The target is an SH2 domain-containing protein from Percomorphaceae.

Target sequence: MEREGLFIQSIYYGKIGSVVTERLLERFGQDGSFLLRDSETVQGAYCLCVRKAPFVYTYRLSHSTSGWSLQDSGESLRRFEALESLINHYRRVTVTRVGIVPLIAPLNKTQIPDSICEEFLYLEMSSGSSKT

Starting minibinder sequence: QRPRPPGALQEDPEYQRDKLRVYEEGRDRSPAEFAAALEALVRRYPEEGAHIVRTLRRHGYLEVAARLAEFVAREAARRARQ

All structures and effects described here come from comparing computed models of the complex, and none was measured.

The first trial makes the edit Gln16→Ser in helix 1 of the starting binder, which serves as the initial reference. Gln16 lies against target Tyr57 and Thr58 and hydrogen-bonds to the Thr58 backbone. Predicted affinity is essentially unchanged, and the edit is not kept. Serine preserves the backbone hydrogen bond but gives up the packing, which suggests that the extra length of glutamine adds little.

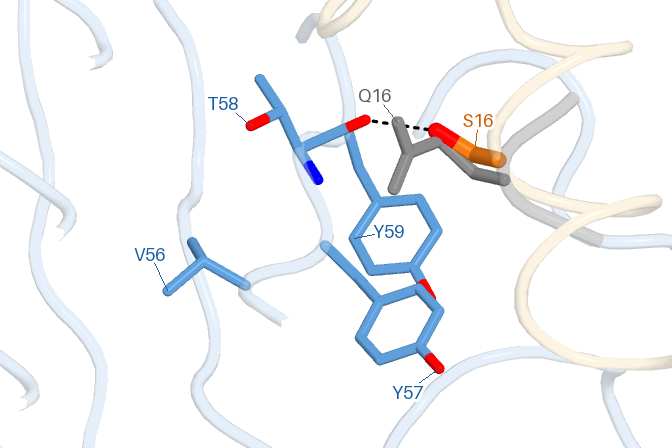
Binder Gln16→Ser, with the old side chain in gray, the new one in orange, and target Val56, Tyr57, Thr58 and Tyr59 in blue. These views use one predicted model apiece and draw its polar contacts as dashes; some don't hold up in repeat predictions, and the text doesn't count them.

Glu11→Gln alters a binder loop residue that forms salt bridges with target Arg37 and Arg60, hydrogen-bonds to Ser39, Thr41 and the Glu40 backbone, and touches Cys47. The modelled interaction gets much weaker, so the reference stands. Glutamine still bonds to Ser39 and Thr41 and contacts Cys47 and Arg60, but the salt bridges and the backbone bond are gone. Because the two side chains are nearly the same size, the loss probably reflects the missing negative charge beside the target arginines.

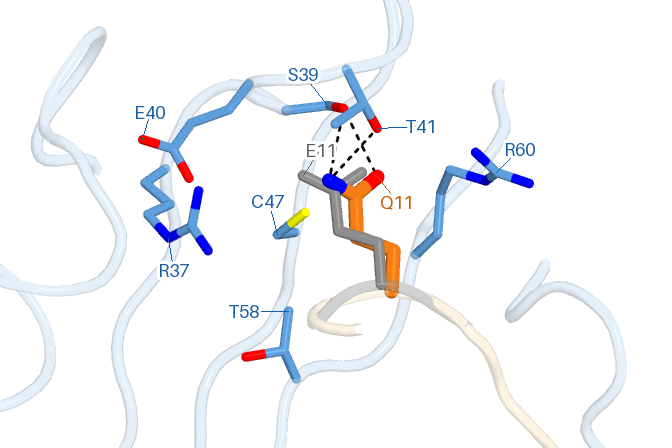
Binder Glu11→Gln among target Arg37, Ser39, Glu40, Thr41, Cys47 and Arg60.

In binder helix 3, Arg58→Met replaces a side chain that pairs with Glu22 and Glu26 on a target helix while resting against the like-charged Arg23. The calculation strongly disfavors this edit, and it is dropped. Methionine only grazes Glu26, and the neighboring binder His59 also loses its hydrogen bond and packing with that glutamate. The arginine thus appears both to supply a complementary charge and to support the contact next to it.

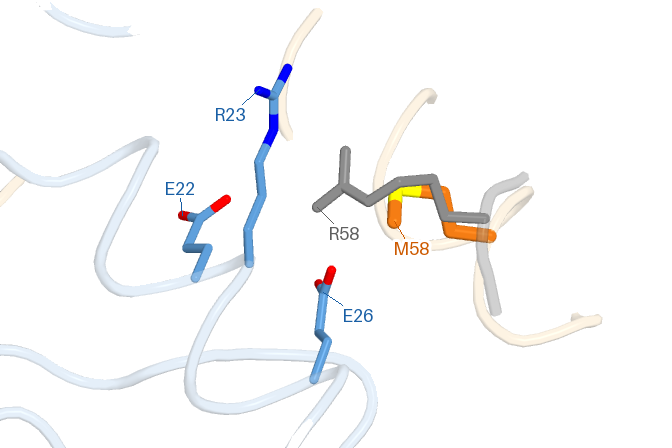
Binder Arg58→Met beside target Glu22, Arg23 and Glu26.

The next trial, Leu20→Ala, concerns a helix 1 residue that sits on a hydrophobic patch formed by target Tyr57, Val95, Ile100 and Val101. The variant is predicted to bind far more weakly than the reference. Alanine reaches only Tyr57, and leaving the aliphatic part of the patch uncovered is the likely cost.

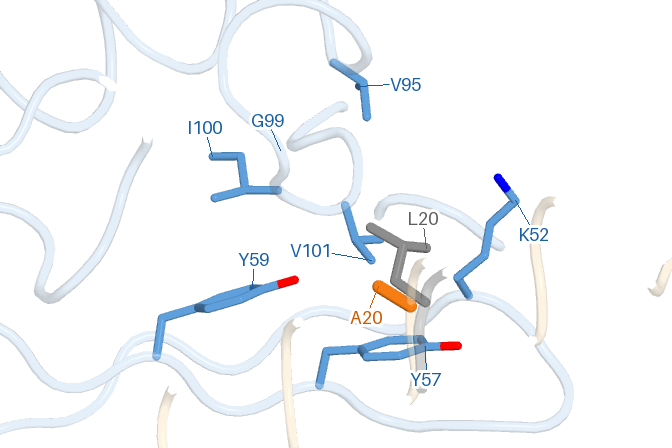
Binder Leu20→Ala with target Tyr57, Val95, Ile100, Val101 and nearby residues.

Leu20→Val places a branched side chain at the same position, where leucine spans the patch from target Tyr57 to Val101. Predicted affinity is lower, and leucine stays. Valine contacts target Tyr57 and Gly99 but misses Val95, Ile100 and Val101. The penalty is smaller than with alanine, consistent with a site that needs reach as well as hydrophobic character.

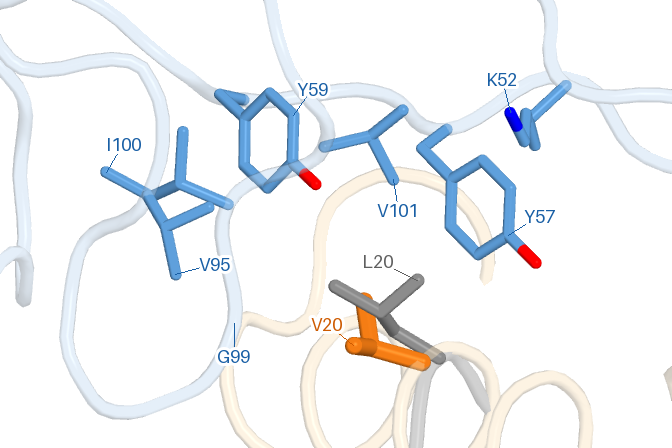
Binder Leu20→Val facing target Tyr57, Val95, Gly99, Ile100 and Val101.

Glu11→His returns to the binder glutamate that pairs with target Arg37 and Arg60. This edit is expected to reduce affinity sharply and is not adopted. Histidine hydrogen-bonds to target Ser39 and Thr41 and lies against Cys47, Thr58 and Arg60, while binder Gln10 gains a hydrogen bond and packing with target Glu40. Like glutamine, however, it forms no salt bridge, so neutral polar contacts seem unable to substitute for a carboxylate here.

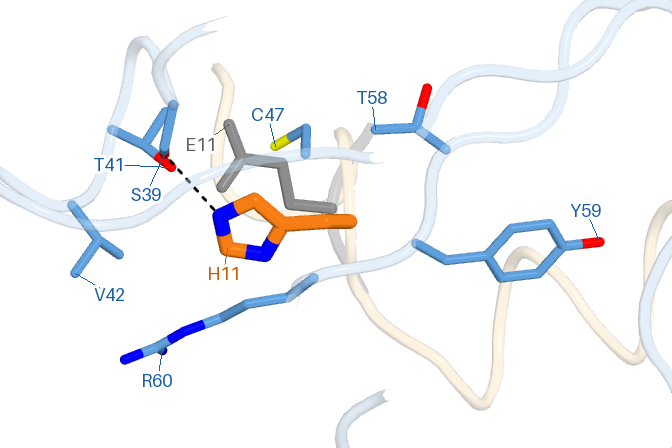
Binder Glu11→His among target Ser39, Thr41, Cys47, Thr58 and Arg60.

Arg57→Glu reverses the charge of a helix 3 residue that has no persistent contact with the target. Predicted affinity is higher, and this variant becomes the reference. The glutamate makes no persistent contact either, so direct interactions do not explain the gain. Longer-range electrostatics or an effect on the binder's own helix could contribute, but both are conjecture.

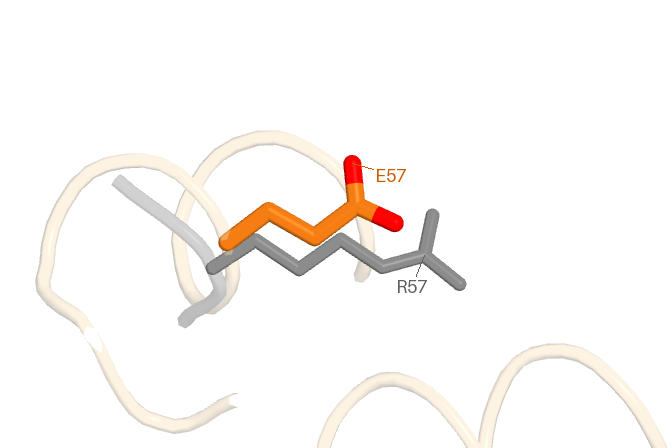
Binder Arg57→Glu, with no target residue near enough to be drawn.

With Glu57 now in the binder, Ile52→Gly removes a helix 3 side chain that rests on target Phe55. The modelled interaction gets weaker, and isoleucine is retained. Glycine has no stable contact with the target, although binder Tyr23 picks up packing against target Ala53. Lost cover for Phe55 is a plausible cause, as is the low helix propensity of glycine.

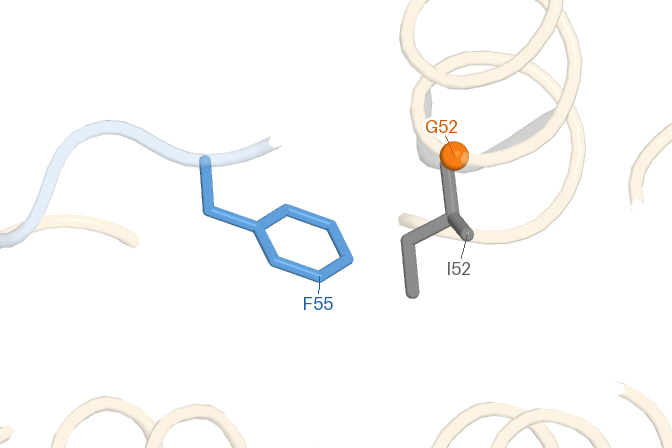
Binder Ile52→Gly next to target Phe55.

Lys19→Pro changes a helix 1 residue that lies along target Phe55 and Tyr57 and hydrogen-bonds to the Val56 backbone. The edit is heavily disfavored by the calculation and is discarded. Proline keeps only the Phe55 contact, and the binder docks in a different orientation. Proline lacks both the reach of lysine and the backbone NH that a helix uses, so lost contacts and helix distortion may each play a part.

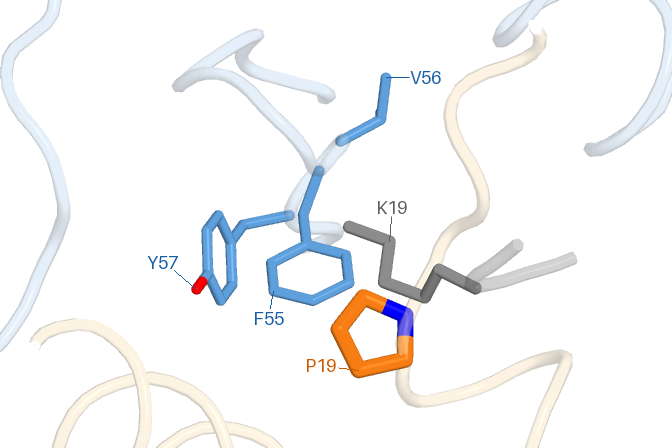
Binder Lys19→Pro near target Phe55, Val56 and Tyr57, with the old binder superimposed on the new pose.

Ile52→Leu exchanges the binder isoleucine on target Phe55 for its isomer. The calculation shows no clear preference, leaving the reference as it is. Leucine also sits against Phe55, which suggests that this contact does not depend on where the side chain branches.

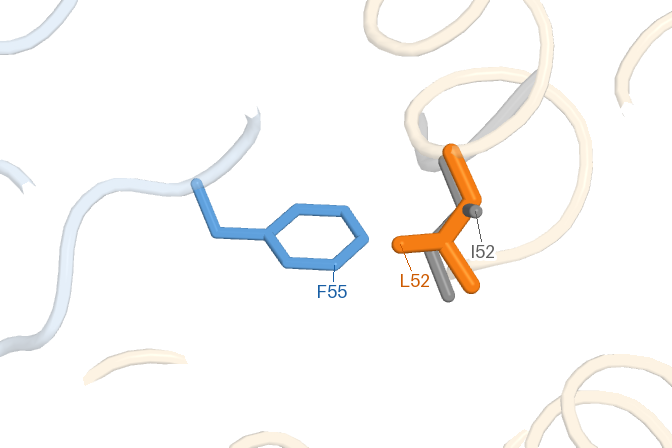
Binder Ile52→Leu alongside target Phe55.

Arg58→Val puts a short, branched residue in place of the binder arginine that forms salt bridges with target Glu22 and Glu26. Predicted affinity is much lower, so arginine remains. Valine makes only marginal contact with Glu26. A long and a short nonpolar replacement have now fared alike, pointing to the lost charge pairing as the common cause.

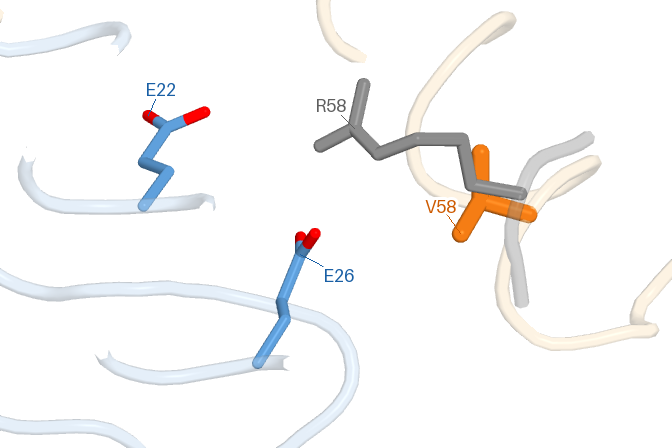
Binder Arg58→Val opposite target Glu22 and Glu26.

Also in helix 3, His51→Ile replaces a residue that hydrogen-bonds to target Glu22. The variant is predicted to bind about as tightly as the reference and is not carried forward. Isoleucine makes no lasting target contact. The histidine's hydrogen bond therefore looks dispensable, perhaps because binder Arg58 already engages the same glutamate.

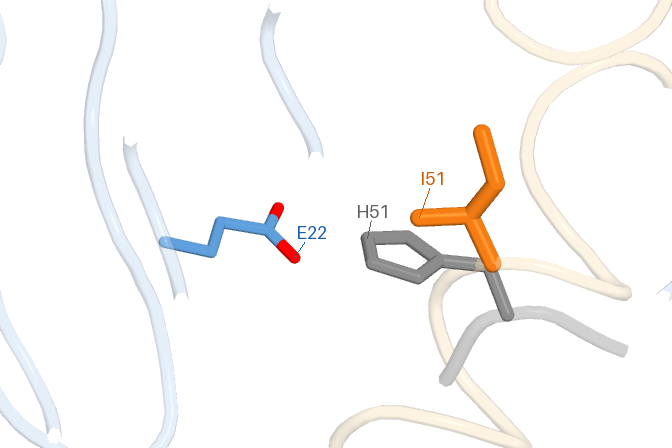
Binder His51→Ile near target Glu22.

Gln10→Gly removes a binder loop side chain that only brushes target Ser18, Glu22, Val56 and Thr58. The modelled interaction is about as strong as before, and the reference is unchanged. Glycine retains a faint contact with Thr58, and binder Arg58 gains packing against target Arg23. Unlike its neighbor Glu11, binder Gln10 seems to contribute little.

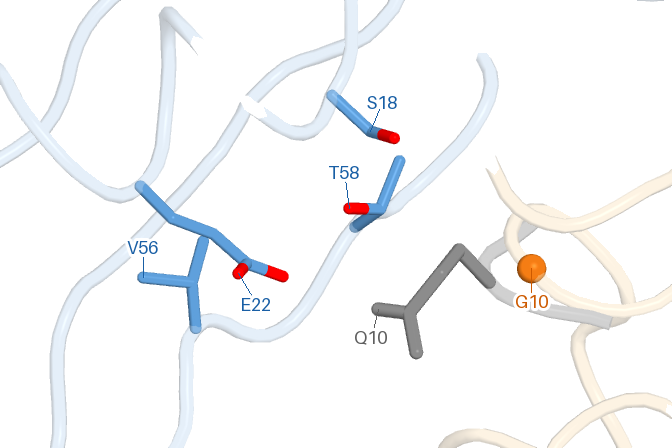
Binder Gln10→Gly with target Ser18, Glu22, Val56 and Thr58.

Tyr23→His alters a helix 1 ring that, in the reference, contacts target Lys52, Pro54 and Phe55 and hydrogen-bonds to the Ala53 backbone. The edit is expected to enhance affinity and joins Glu57 in a new reference. Histidine gives up Pro54, keeps the other contacts and adds a hydrogen bond to target Tyr57. Elsewhere, binder Glu24 now touches target Val95, and binder Arg58 lies against target Arg23. The smaller ring, with nitrogens that can donate and accept hydrogen bonds, may better match the polar groups here, although the changes elsewhere could also contribute.

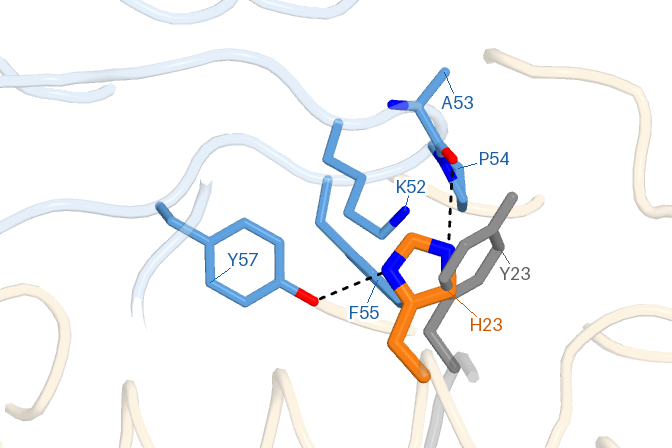
Binder Tyr23→His among target Lys52, Ala53, Pro54, Phe55 and Tyr57.

At the adjacent helix 1 position, Glu24→Leu replaces a residue that forms a salt bridge with target Lys52 and touches Val95. Predicted affinity stays about level, and glutamate is kept. Leucine maintains the Val95 contact without the salt bridge, and binder Leu20 loses its packing against target Lys52. This ion pair may be worth little, or a nonpolar side chain beside Val95 may offset its loss.

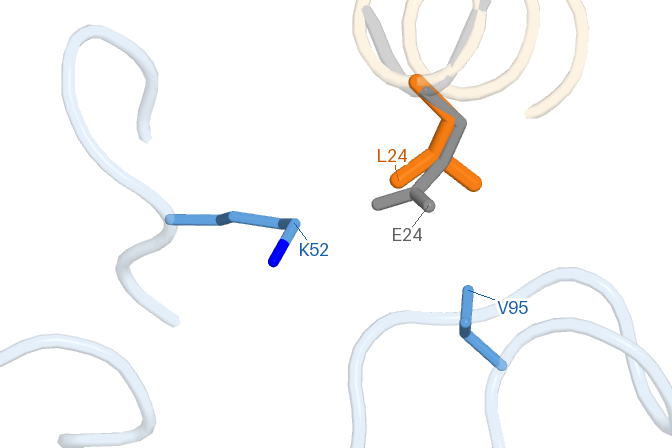
Binder Glu24→Leu beside target Lys52 and Val95.

Ile52→Met introduces a longer, more flexible side chain where the binder isoleucine meets target Phe55. No appreciable change in affinity is predicted, and the reference holds. Methionine keeps the Phe55 contact, while binder Thr55 no longer rests on target Pro54. Together with the leucine and glycine variants, this suggests that position 52 needs some hydrophobic bulk but accepts several shapes.

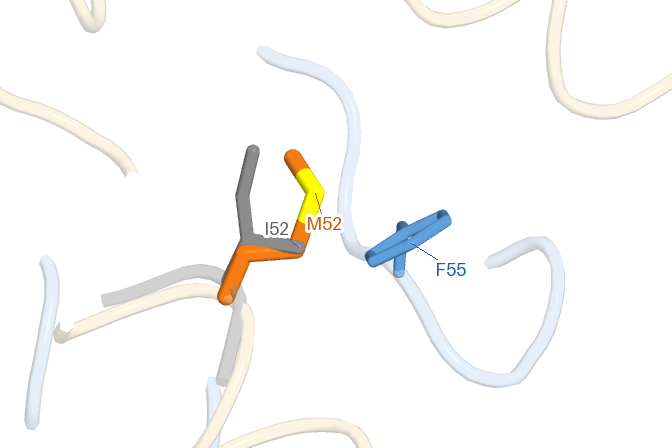
Binder Ile52→Met with target Phe55.

The best design overall carries Tyr23→His/Arg57→Glu. It is predicted to bind more tightly than the starting design, and its interface is modelled with confidence.

Final minibinder sequence: QRPRPPGALQEDPEYQRDKLRVHEEGRDRSPAEFAAALEALVRRYPEEGAHIVRTLERHGYLEVAARLAEFVAREAARRARQ

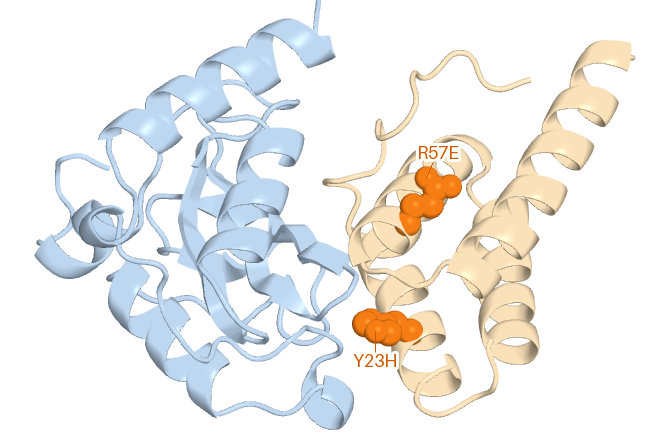
The whole final complex, with the target in pale blue, the binder in pale orange, and binder His23 and Glu57 as orange spheres.

For this target, the predictions favor a binder that combines charged anchors with hydrophobic packing. Binder position 11 calls for a carboxylate, here glutamate, facing target Arg37 and Arg60. Position 58 calls for a long cationic side chain, here arginine, facing target Glu22 and Glu26. At position 20, leucine provides the reach to cover target Tyr57, Val95, Ile100 and Val101, while binder Lys19 lies along target Phe55 and Tyr57. Isoleucine, leucine and methionine serve about equally at binder position 52, against target Phe55. Histidine is preferred to tyrosine at binder position 23, where it bonds to target Ala53 and Tyr57, and glutamate is preferred to arginine at binder position 57 for reasons the contacts do not reveal.

The calculations disfavor neutral replacements for binder Glu11 or Arg58, shorter side chains at position 20, proline at 19 and glycine at 52. Binder positions 10, 16, 24 and 51 each tolerate the one substitution tried, so they appear to offer room for variation at little cost in predicted affinity.